Designing a minibinder against a bacterial FeoA-like domain

The starting design is a 64-residue minibinder that lays its second strand along a strand of the target, a bacterial ferrous iron transporter FeoA-like domain-containing protein. Every structure and binding effect described here is computed, and none has been measured in a laboratory.

Target sequence: MMLSPAENNLCTRCDRPSSLECVLTPLYQAESGKKFKVACVQGERGLCARIAALGIHPGVEMHLLCRGCVRVNGGVLSLGKDISDKIFVIPSA

Starting binder: SNEFEALDPELQRRLRERFPEIGEAEKAPNGLSMTLTDKDDNVFIFWDVPLEQLQAFLRKMLNQ

This is the structural model for those sequences.
């Protein structure tokens, strides 16, 4: 399947490693209403420490309720764009 | 052992050029965990990322 000009709304399975989009997605751009696993955190050391202090750790599952709003570790957090752009996720089930 | 060597050799070379600090890469149940720190002290912490997805992300990052 060639790359679609649309934002890959018709996601294919990750059994096609080439240009297809089993890629880490910034949380800010992730689809609301879905569950995700945290795959990568990027930032200066102070920011990374702040994200960890929010309970966002390796392998943590998040339920993206809406843009900037996640359920994680039994609580709901409001995350600004500055933090949400630094958290990269993979779909959970 | 150092699981960094599971990455594509060209990618390994470019990462070493870009990142003066590469933490020890570790095998995890579903992929690789590793930490990269660039010369501007930006840190990338990857957790149990499948090899293909990790490489795709790293290639994209290096092309910026």
């Amino acid at each position: 399947m060639m790359l679609s000009p649309a934002e890959n709304n018709l996601c294919t399975r990750c059994d096609r490693p080439s240009s297809l989009e089993c890629v880490l997605t910034p949380l800010y751009q992730a689809e609301s209403g879905k569950k995700f696993k945290v795959a990568c955190v990027q930032g200066e050391r102070g920011l990374c420490a702040r994200i960890a202090a929010l309970g966002i750790h390796p392998g943590v599952e998040m339920h993206l309720l809406c843009r900037g709003c996640v359920r994680v570790n039994g609580g709901v957090l409001s995350l600004g764009k500055d933090i949400s752009d630094k958290i990269f996720v993979i779909p959970s089930a | 052992s150092n699981e960094f060597e599971a990455l594509d050799p060209e990618l390994q070379r470019r990462l070493r050029e870009r990142f003066p600090e590469i933490g020890e890469a570790e095998k995890a149940p579903n992929g690789l965990s590793m930490t990269l720190t660039d010369k501007d002290d930006n840190v990338f912490i990857f957790w149990d990322v499948p090899l293909e997805q990790l490489q795709a992300f790293l290639r994209k990052m290096l092309n910026q």

Binder V43, I45 and W47 make backbone hydrogen bonds to target G43, V41 and A39, respectively. Salt bridges flank this pairing, from binder E21 and D41 to target R45 and from binder D48 to target K37. The binder's second helix rests against target C22, L24 and F88. Each substitution is made in the binder and compared with the current lead, initially this design.

The first trial is K60→R, at a second-helix lysine with no stable hold on the target. The predicted effect is inconsequential, and the lysine stays. Arginine finds no lasting partner either, so it probably just supplies the same charge to solvent.

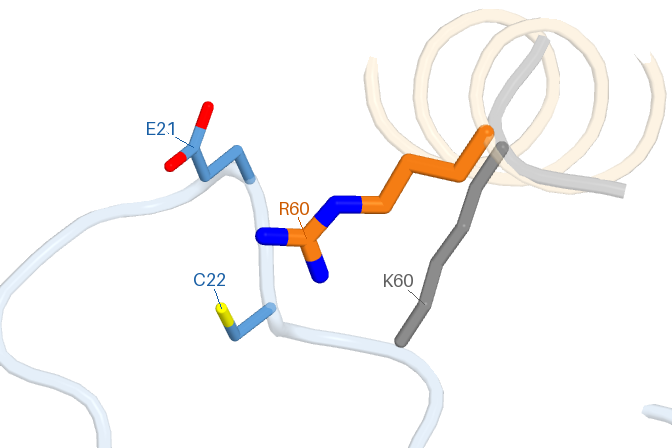
K60→R near target E21 and C22, with the old side chain in gray, the new one in orange and target residues in blue. These views use one predicted model apiece and draw its polar contacts as dashes; the text counts only contacts that most of the models share.

D48→F replaces the aspartate paired with target K37. We'd expect this variant to bind more weakly than the current lead. It cannot be placed reliably on the target, perhaps because a ring cannot stand in for the negative charge that suits a lysine.

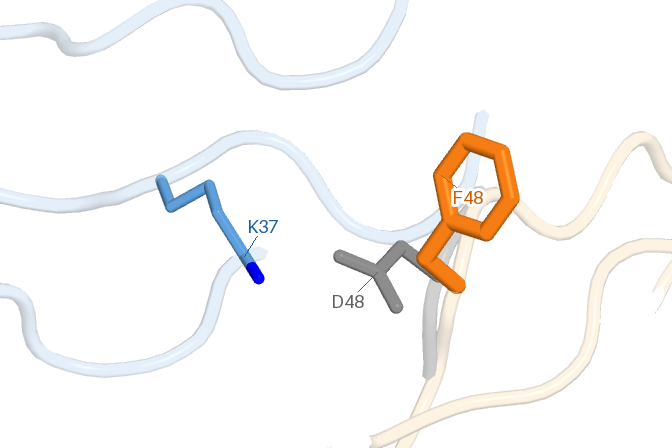
D48→F beside target K37, with the variant laid onto the earlier design's pose.

Q53→I changes a helix glutamine that lies against target C22 and hydrogen-bonds to its backbone. The variant is predicted to gain a great deal of affinity and becomes the current lead. Isoleucine packs against target V23, while binder A56 meets target L20 and E21, and binder K60 also reaches that glutamate. A compact hydrophobic side chain apparently suits this patch better than an amide and seats the helix more closely.

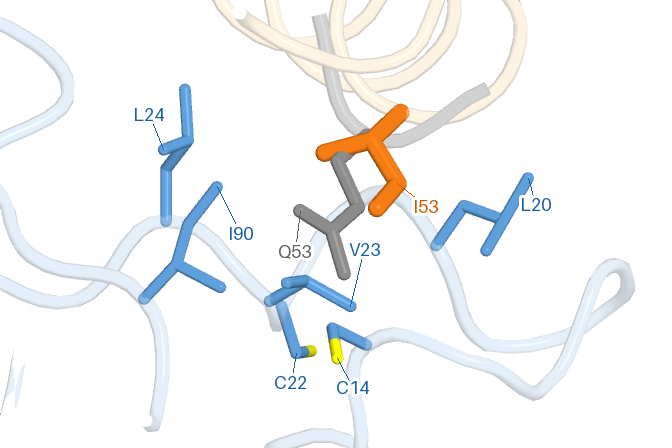
Q53→I among target C14, L20, C22, V23, L24 and I90.

I53→M then swaps that isoleucine, in contact with target V23, for an unbranched chain. It yields a looser binder in the model, so isoleucine is kept. Methionine reaches target L24 and I90 instead, and the new contacts of binder A56 and K60 vanish. Shape seems to matter here as well as hydrophobicity.

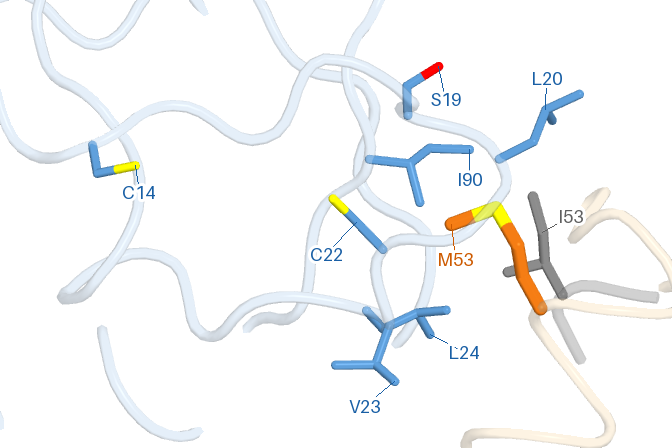
I53→M with target residues including C22, V23, L24 and I90.

W47→A removes a ring that lies on target P58 and G59 in the current lead. The computed verdict is no real change, and tryptophan stays. Alanine keeps the backbone bond to target A39 and still touches P58, suggesting that the ring adds little. Binder I53 picks up target C22, while A56 and K60 lose their contacts, so those alone cannot account for predicted affinity.

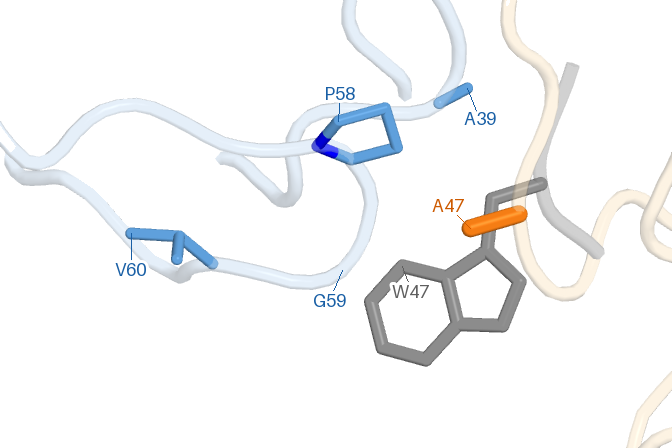
W47→A next to target A39, P58, G59 and V60.

N42→D puts a charge on a strand asparagine that only grazes target Q42, G43 and E44. We'd expect weaker binding, and it is set aside. Yet aspartate hydrogen-bonds to target Q42 and the backbone of G43 and E44, and packs against G43, although binder A56 and K60 lose their grip. The new bonds may not repay the cost of stripping water from a carboxylate.

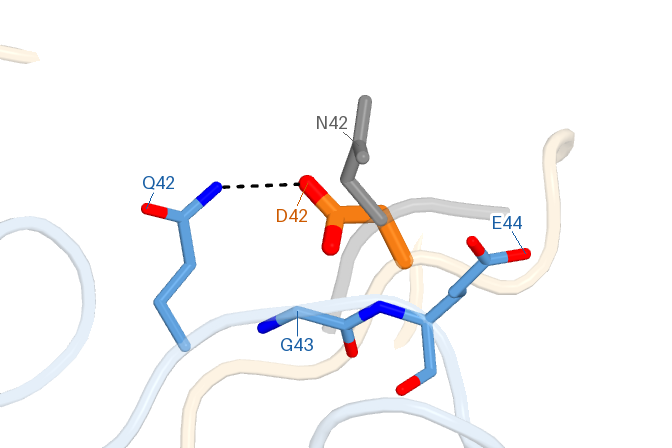
N42→D facing target Q42, G43 and E44.

E52→L alters a helix glutamate that just brushes target L20. The variant is predicted to lose affinity and is dropped. Leucine contacts target C11, binder A56 leaves target L20 and E21, and binder W47 shifts from target G59 to V38, V41 and H57. Reaching for C11 may pull the binder into a less favorable seat.

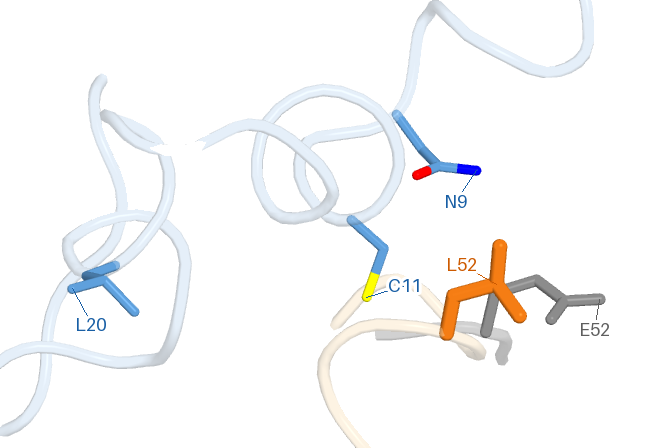
E52→L near target N9, C11 and L20.

W47→R puts a long, charged chain in place of the ring over target P58 and G59. The modelled result is a looser binder, so the lead stands. Arginine keeps the same two contacts that alanine did, and binder A56 and K60 again disengage. The contacts hardly explain the difference, but an unpaired positive charge may be unwelcome here.

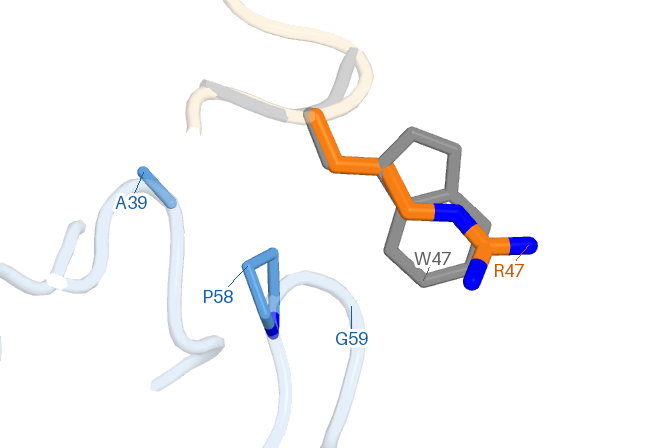
W47→R beside target A39, P58 and G59, with the old binder laid onto the new pose.

F46→M changes the strand phenylalanine that sits on target L24 and C40. The prediction is strongly detrimental, and the substitution is discarded. No dependable binding arrangement emerges, which suggests that a flexible chain cannot replace the flat ring.

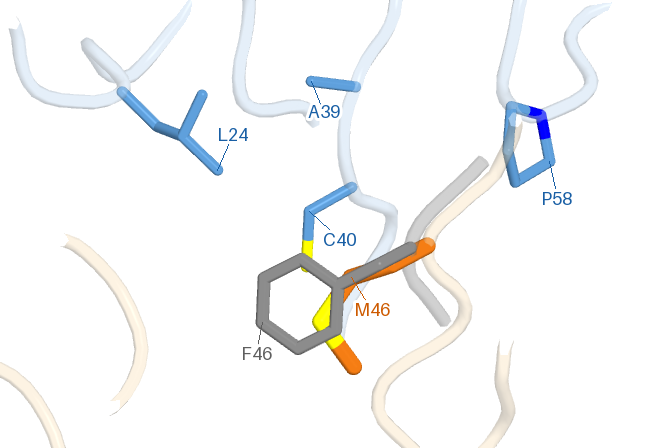
F46→M with target L24, A39, C40 and P58.

F57→M makes the same exchange in the helix, where phenylalanine touches target L24 and F88. We'd expect far weaker binding, so this phenylalanine also stays. The variant's position on the target is uncertain. Binder F46 and F57 share target L24, and they plausibly form one hydrophobic cluster anchoring both strand and helix.

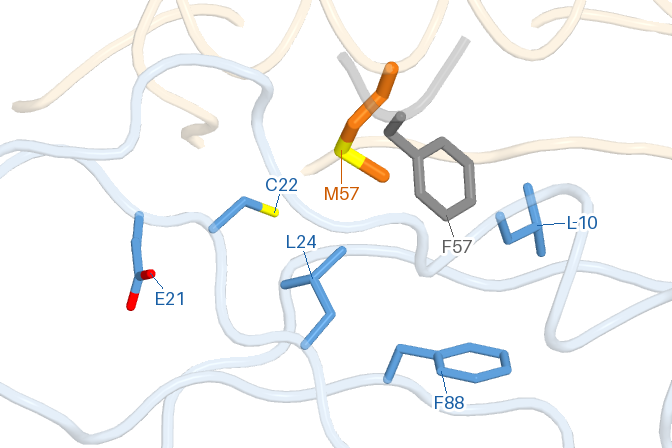
F57→M among target L10, E21, C22, L24 and F88.

N42→Q lengthens the asparagine skimming target Q42, G43 and E44 while keeping it neutral. The variant is expected to lose affinity and is not retained. Glutamine packs against target G43 and binder I45 gains target C48, but binder W47 shifts and A56 loses its contacts. Charge cannot explain both results at position 42. Both replacements press on G43, so a light touch may be preferable there.

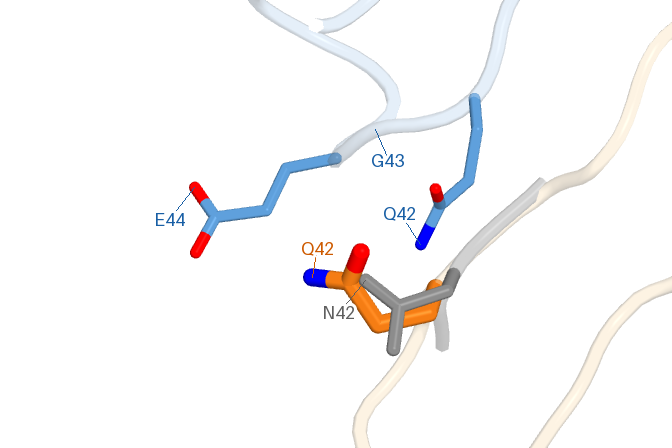
N42→Q facing target Q42, G43 and E44.

F46→W enlarges the ring resting on target L24 and C40. It yields a much looser binder by prediction and is dropped. With no trustworthy pose to inspect, we can only infer that the indole is too large for the space.

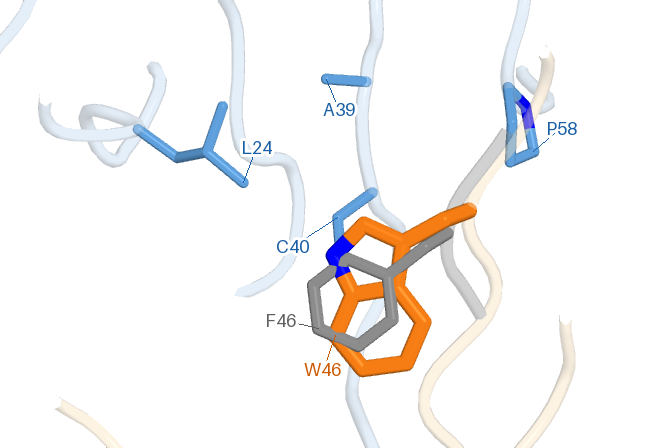
F46→W with target L24, A39, C40 and P58.

F46→L offers target L24 and C40 a branched aliphatic chain in place of the ring. The computed effect is severely detrimental, and phenylalanine remains. The model again settles on no convincing complex. Leucine may leave the site underfilled.

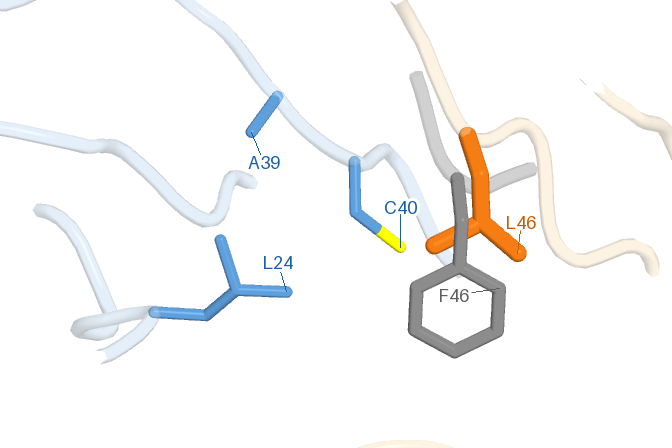
F46→L beside target L24, A39 and C40.

E52→D shortens the glutamate at the fringe of target L20. We'd expect binding on par with the current lead, which is unchanged. Aspartate packs against L20 and binder K60 hydrogen-bonds to the backbone of target R13, while binder W47 leaves target G59. Either acid seems acceptable at this edge, where leucine fared worse.

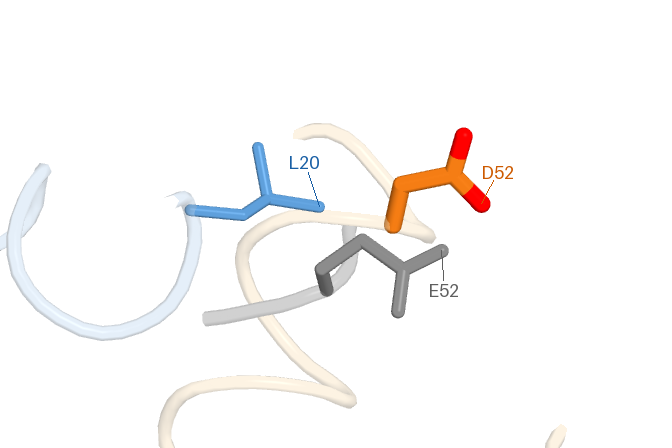
E52→D next to target L20.

F46→Y adds a hydroxyl to the ring that contacts target L24 and C40. The variant is predicted to lose much of its affinity and is discarded. Its placement is unresolved, but the hydroxyl may crowd the site or be buried without a partner. Together with methionine, tryptophan and leucine, this points to a nonpolar site closely matched to phenylalanine.

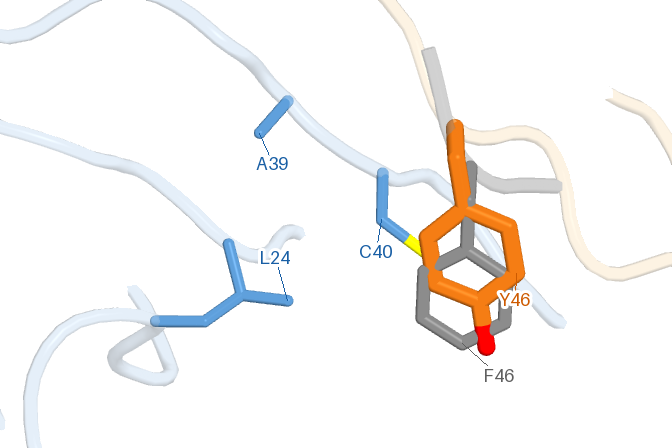
F46→Y beside target L24, A39 and C40.

F44→W enlarges a strand phenylalanine that lies against target Q42. It yields a tighter binder in the model and becomes the current lead. Tryptophan keeps Q42 and also reaches target F88, already touched by binder F57. There appears to be room here for a wider ring to extend the hydrophobic cluster.

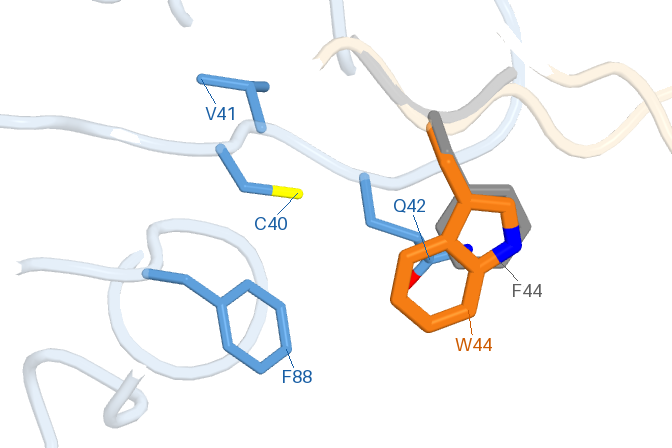
F44→W with target C40, V41, Q42 and F88.

The best design overall carries Q53→I and F44→W. It is predicted to bind far better than the starting design, and its interface is modelled with confidence.

Final binder: SNEFEALDPELQRRLRERFPEIGEAEKAPNGLSMTLTDKDDNVWIFWDVPLEILQAFLRKMLNQ

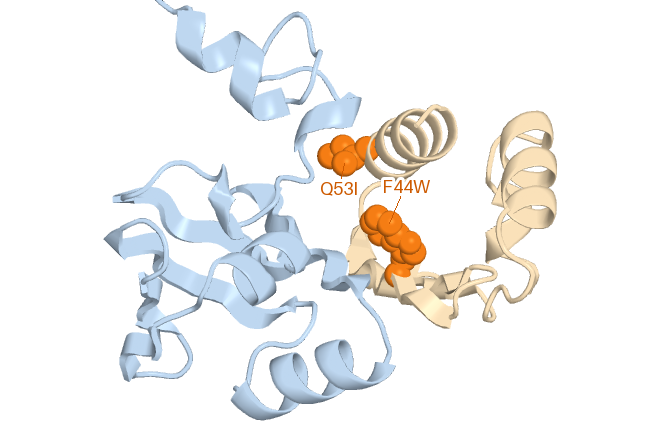
The whole final complex, with the target in pale blue, the binder in pale orange and the side chains that differ from the start as orange spheres.

For this target, the predictions favor a binder strand paired with target A39, V41 and G43, beside a well-fitted hydrophobic cluster. That means phenylalanine at binder positions 46 and 57 around target L24, isoleucine at 53 against target V23, and tryptophan at 44 reaching target F88. They also favor keeping binder D48 opposite target K37. The salt bridges from binder E21 and D41 to target R45 persist, though no trial tests them.

There is more latitude at the edges, where binder position 47 accepts tryptophan or alanine, 52 either acid, and 60 lysine or arginine. The predictions argue most strongly against replacing F46, even conservatively, and against methionine at 57. They also disfavor methionine at 53, arginine at 47, phenylalanine at 48, leucine at 52, and aspartate or glutamine in place of N42, even where the substitution adds contacts.